Nanobody mutations at a strand site on a bacterial polymer-forming cytoskeletal protein

The most distinctive residue of this site is a lysine, which places a positive charge beside a patch of valine and isoleucine side chains on the target's strands. The target is a polymer-forming cytoskeletal protein from bacteria, and the binder is a nanobody (VHH). All structures here were modeled and all binding outcomes predicted from them, with nothing measured.

Target sequence: MSMSPEEKKPVTETSLTKALSRLGQNLIIDGTISGSDDLELAGNFSGKIDLPLHDLSIQKTARVKAEIKAKNVFIHGELDGKLQAERVVIGETGRFSGELIASKVSIQNGARFKGQIKISKDYQP

Starting nanobody: EVQLLESGGGEVQPGGSLRLSCAASGFTFSSSVMSWYRQAPGKQREWVSTITKGGTAFYAESVKGRFTISRDNAKNTLYLQMSSLRAEDTAVYYCAKSPDNDVYIGDEAGDYAYWGQGTLVTVKP

Numbering runs sequentially along each chain, not by an antibody scheme. In the starting model, CDR3 lay along a target strand, with binder V103 and I105 making backbone hydrogen bonds to target I107 and V105, respectively. Binder E108 formed a salt bridge with that lysine, target K104. Each mutant was made from, and compared with, the best design so far, called the baseline.

1. The mutant carrying I105Y and E108V in CDR3 underperformed the start by a wide margin in silico. Binder I105 had rested against target I119, and binder E108 had paired with target K104, but the mutant could not be placed reliably. Either the added bulk or the lost charge could have been responsible.

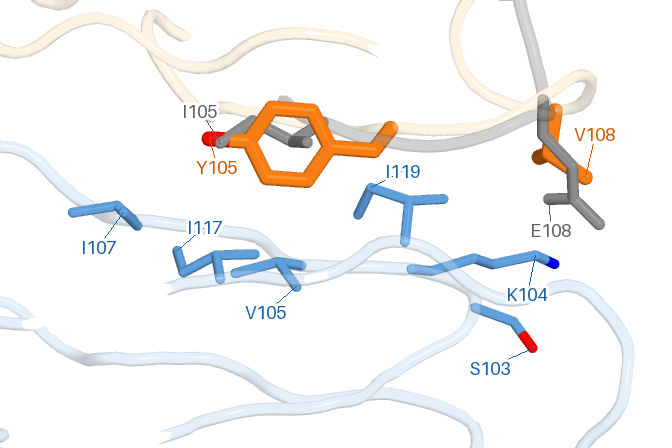
Binder I105Y and E108V near target K104, V105, I117 and I119, with old side chains gray, new ones orange and target residues blue. In every panel, a dashed line is a polar contact in that particular model; the text goes by what most predictions agree on, which may be fewer bonds.

2. D102Y with G106Y, also in CDR3, was strongly disfavored by the calculation. Binder D102 had contacted target Q108 and hydrogen-bonded to the backbone of target N109, while binder G106 only grazed target S103, K104 and I119. No dependable binding mode emerged. Tyrosine may have broken the hydrogen bond or crowded the glycine's place, and the start remained the baseline.

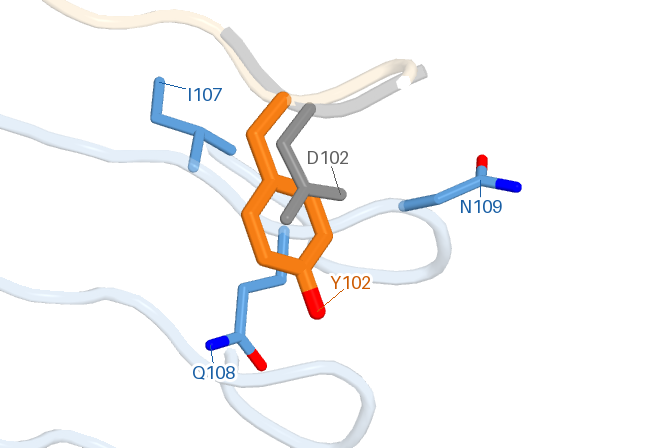
Binder D102Y laid onto the earlier pose, beside target I107, Q108 and N109.

3. Two CDR3 mutations, N101G and E108D, together raised predicted affinity. Binder G101 gave up the asparagine's contact with target N109. The shorter binder D108 kept the salt bridge to target K104, and binder D111 now joined it. Better charge pairing around the lysine is a plausible cause, although neither mutation was tested alone. Both were carried forward.

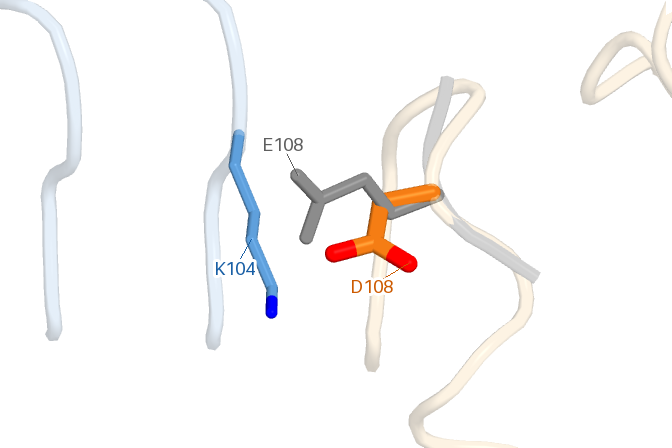
Binder E108D beside target K104.

4. With V103T and Y104S in CDR3, predicted affinity fell sharply. Binder V103 had met target I107 through both backbone and side chain, and binder Y104 had leaned on target S106. The modeled complex became uncertain. Threonine has nearly valine's shape, so its polarity, the loss of the neighboring ring, or both may have mattered.

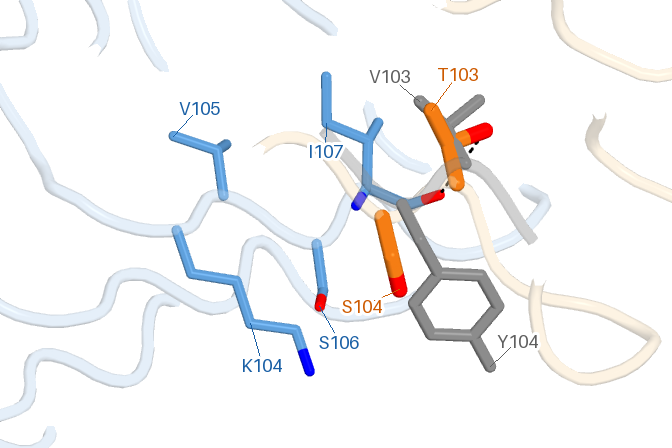
Binder V103T and Y104S along target K104, V105, S106 and I107.

5. I105Y alone was expected to hurt badly. The isoleucine had paired its backbone with target V105 and touched target I119, whereas the tyrosine mutant had no trustworthy placement. A large ring with a polar tip probably fits this aliphatic patch poorly, which could also account for the first mutant.

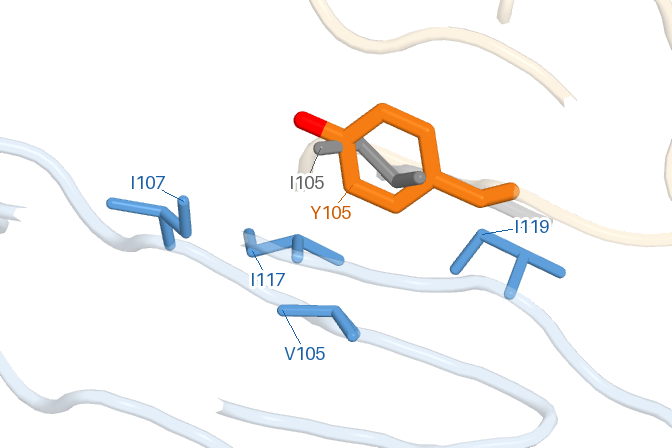
Binder I105Y among target V105, I107, I117 and I119.

6. The single mutation V103Y greatly underperformed the baseline in silico. Valine's close fit against target I107 gave way to an unsettled complex. A ring may be too bulky where the two backbones must approach closely enough to hydrogen-bond.

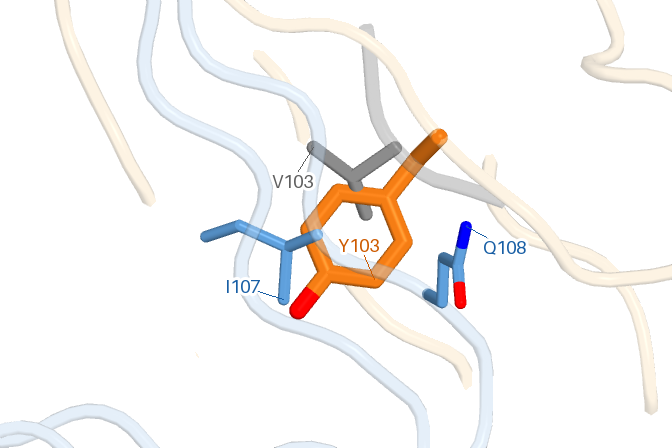
Binder V103Y next to target I107 and Q108.

7. The calculation disfavored D107Y in CDR3. In the baseline, binder D107 formed a salt bridge with target K121. The tyrosine instead lay across target K104, V105 and S106, the nanobody shifted, and binder D108 and D111 lost their salt bridges to target K104. The new packing apparently did not repay the lost charge pairs.

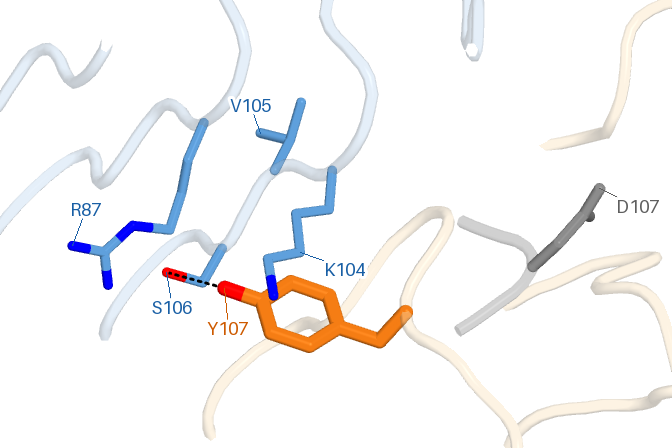
Binder D107Y near target R87, K104, V105 and S106, with the old binder laid onto the new pose.

8. Combining F58S in CDR2 with D108Y in CDR3 gave much lower predicted affinity. Binder F58 had covered target I107, F113 and I117, and binder D108 had paired with target K104. The model offered no reliable arrangement for the mutant. Hydrophobic cover and a charge were removed together, so their costs could not be separated.

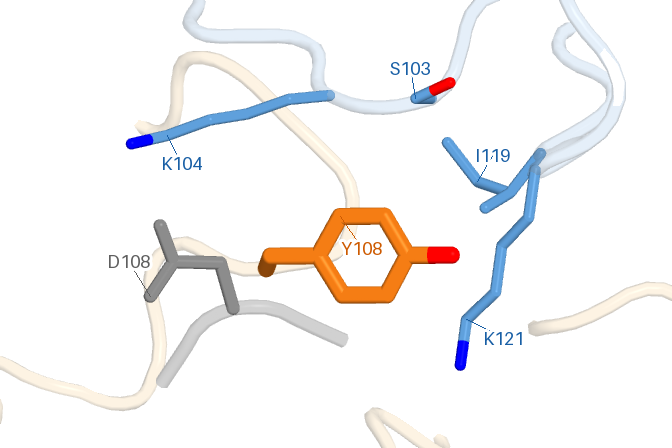
Binder D108Y laid onto the earlier pose, near target S103, K104, I119 and K121.

9. I105L in CDR3 outperformed the baseline by a large margin in silico. Leucine kept the backbone hydrogen bond to target V105 and the contact with target I119, and it also packed against target V105 and I117. It has isoleucine's size but branches one carbon farther out, which probably let it fill the patch better. The mutation joined the baseline.

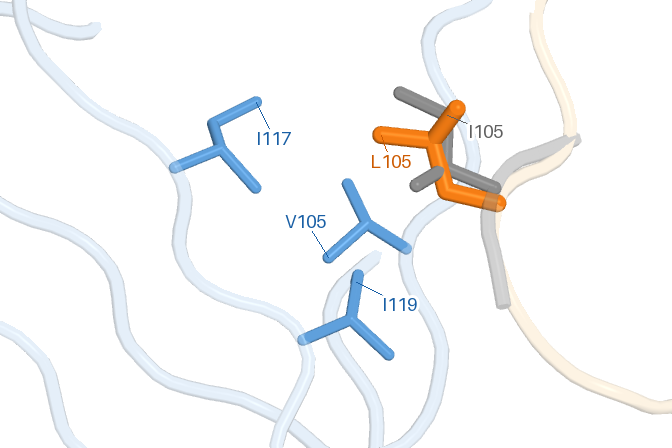
Binder I105L with target V105, I117 and I119.

10. T52S in CDR2 plus G110S in CDR3 was favored by the calculation. Binder position 52 had no consistent target contact before or after, and binder S110 only brushed target K104, so their own contacts explain little. Elsewhere, binder K53 gained a hydrogen bond to target N109, and binder F58 and D107 gained packing against target I107 and K121, respectively. The loops may have settled differently. Both mutations were kept.

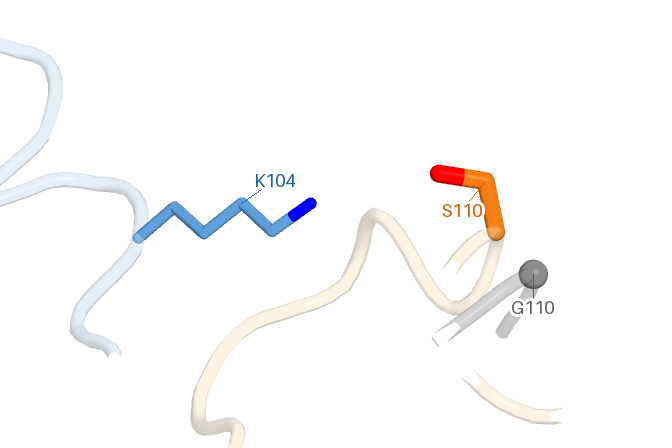
Binder G110S near target K104.

11. F58W in CDR2 left predicted affinity about level. Tryptophan sat against target I107 and I117 as phenylalanine had, while the hydrogen bond from binder K53 to target N109 disappeared. The larger ring seemed tolerated but reached nothing new, and the baseline kept F58.

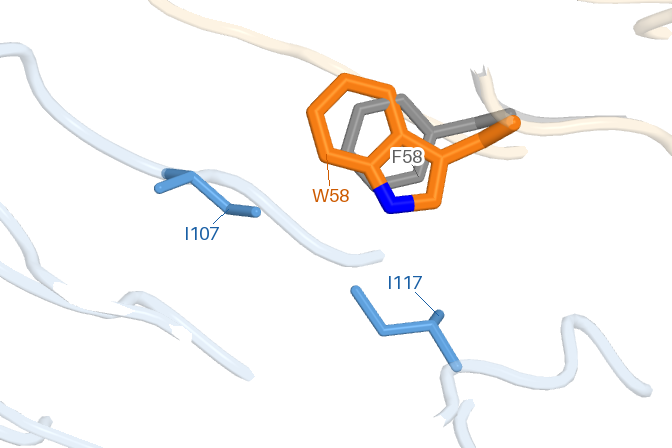
Binder F58W beside target I107 and I117.

12. The pair K53Y in CDR2 and V103M in CDR3 was expected to hurt. Binder Y53 still hydrogen-bonded to target N109, and binder M103 retained both the backbone bond and the packing with target I107. These unchanged contacts did not explain the drop.

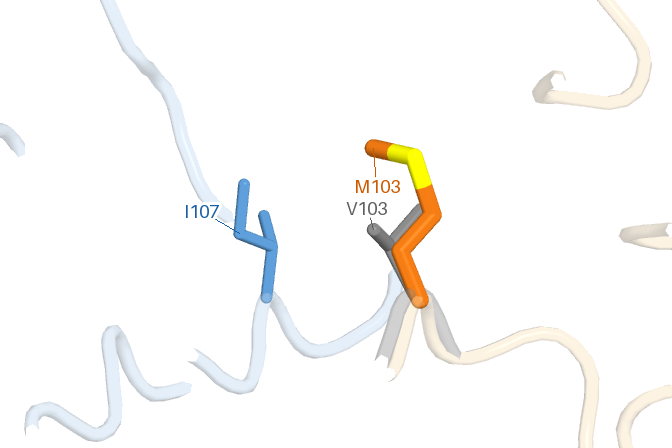
Binder V103M against target I107.

13. V103I with D107Y, both in CDR3, underperformed in silico. Binder I103 preserved valine's contacts with target I107. Binder Y107 traded the salt bridge with target K121 for packing along target K104, V105 and S106, with a hydrogen bond to that serine. The nanobody moved, separating binder K53 from target N109 and binder D108 from target K104. The resemblance to mutant 7 points to the tyrosine, though V103I was never tested alone.

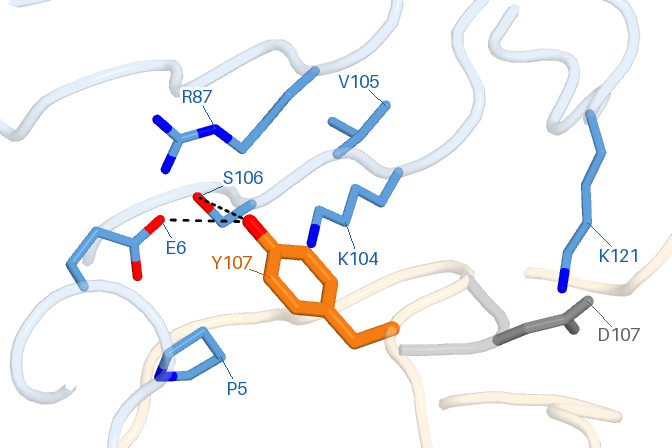
Binder D107Y with target residues including R87, K104, V105, S106 and K121.

14. Predicted affinity was far lower for V103D with D107E in CDR3. The baseline had binder V103 against target I107 and binder D107 paired with target K121, but the mutant's position was left in doubt. Putting a charge against isoleucine looks like the harsher change, although the longer acid at binder position 107 may also have contributed.

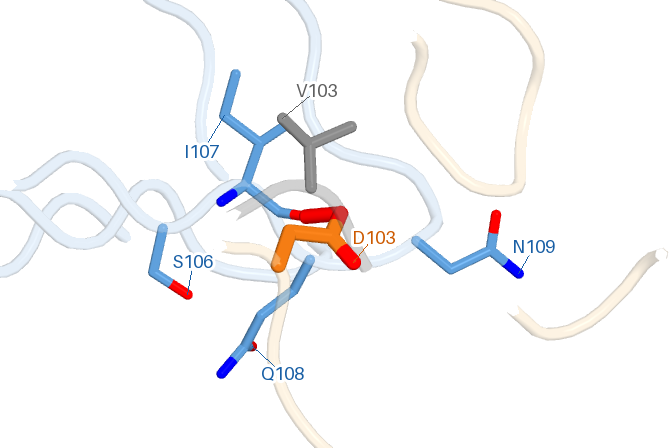
Binder V103D near target S106, I107, Q108 and N109.

15. G106F and D108W in CDR3 were heavily disfavored by the calculation. Binder G106 had lightly touched target S103 and I119, and binder D108 had held target K104 through packing and a salt bridge. No convincing complex formed in the model. Replacing the glycine may have strained the loop, and tryptophan cannot supply the acid's charge.

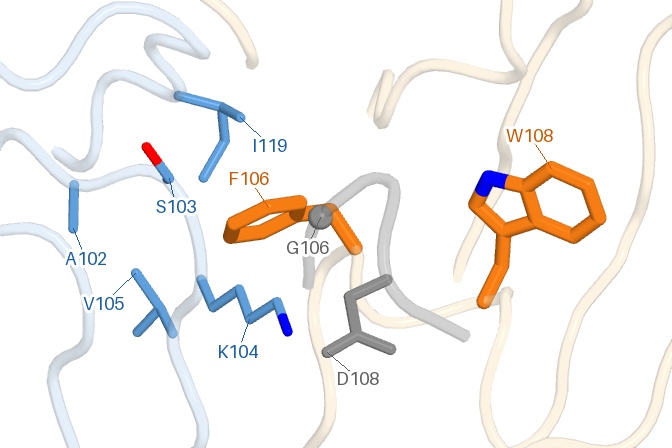
Binder G106F and D108W near target S103, K104, V105 and I119.

16. On its own, K53Y in CDR2 lowered predicted affinity. Both lysine and tyrosine hydrogen-bonded to target N109, so the contacts gave no clear reason. This mutation could account for the loss in mutant 12, leaving the effect of V103M unresolved.

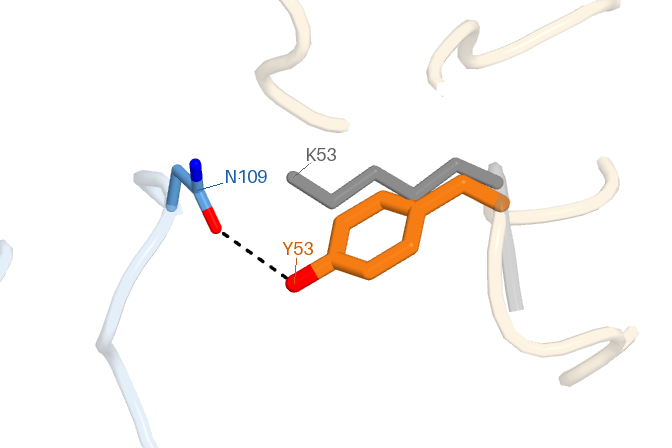
Binder K53Y beside target N109.

17. V103P together with Y104F in CDR3 was expected to hurt severely. Binder V103 had paired its backbone with target I107, and binder Y104 had rested on target S106. The mutant could not be positioned with confidence. Proline lacks a backbone NH and fits strands poorly, making it a likelier cause than the missing hydroxyl.

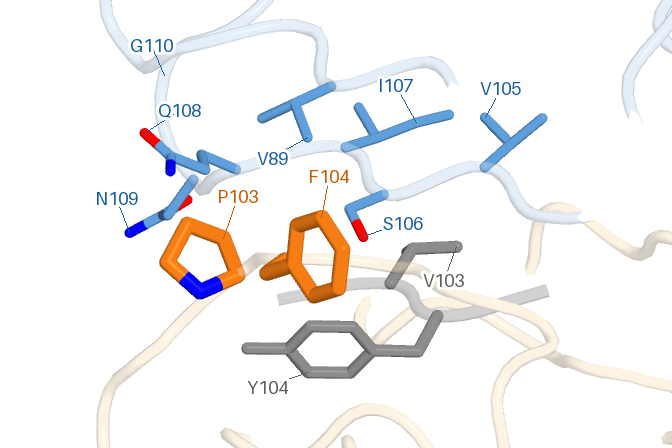
Binder V103P and Y104F laid onto the earlier pose, along target V105, S106, I107, Q108 and N109.

The best design overall was mutant 10, which carried T52S, N101G, I105L, E108D and G110S. Its predicted affinity was far higher than that of the start, and its interface was modeled with confidence.

Final nanobody: EVQLLESGGGEVQPGGSLRLSCAASGFTFSSSVMSWYRQAPGKQREWVSTISKGGTAFYAESVKGRFTISRDNAKNTLYLQMSSLRAEDTAVYYCAKSPDGDVYLGDDASDYAYWGQGTLVTVKP

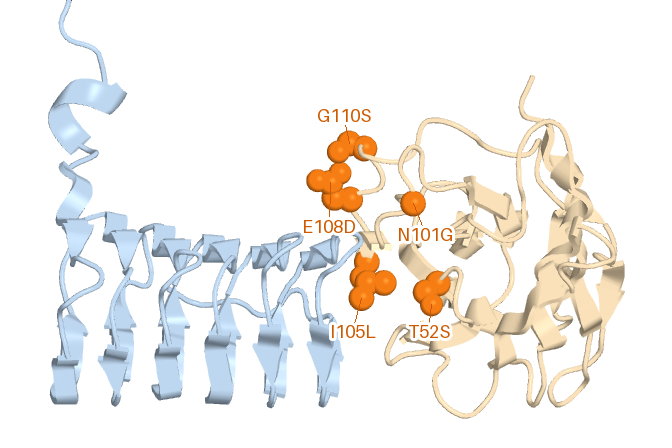
The whole final complex, with the target pale blue, the binder pale orange and side chains that differ from the start as orange spheres.

Against this target, the predictions favor a CDR3 that pairs its backbone with target V105 and I107 and offers moderately sized aliphatic side chains: valine at binder position 103 and leucine at 105, the only gain traced to a single mutation. They also favor acids beside that stretch, with binder D107 facing target K121 and binder D108 and D111 facing target K104.

Around this core, the favored design kept binder W47 and F58 on the target's isoleucines, binder Y104 on target S106, and binder K53 and D102 hydrogen-bonded to target N109. The predictions argue against tyrosine at binder positions 53, 103, 105 and 107. On the less certain evidence of paired mutations, they also discourage polar residues or proline at binder position 103, and aromatic rings in place of binder D102, G106 or the acid at 108.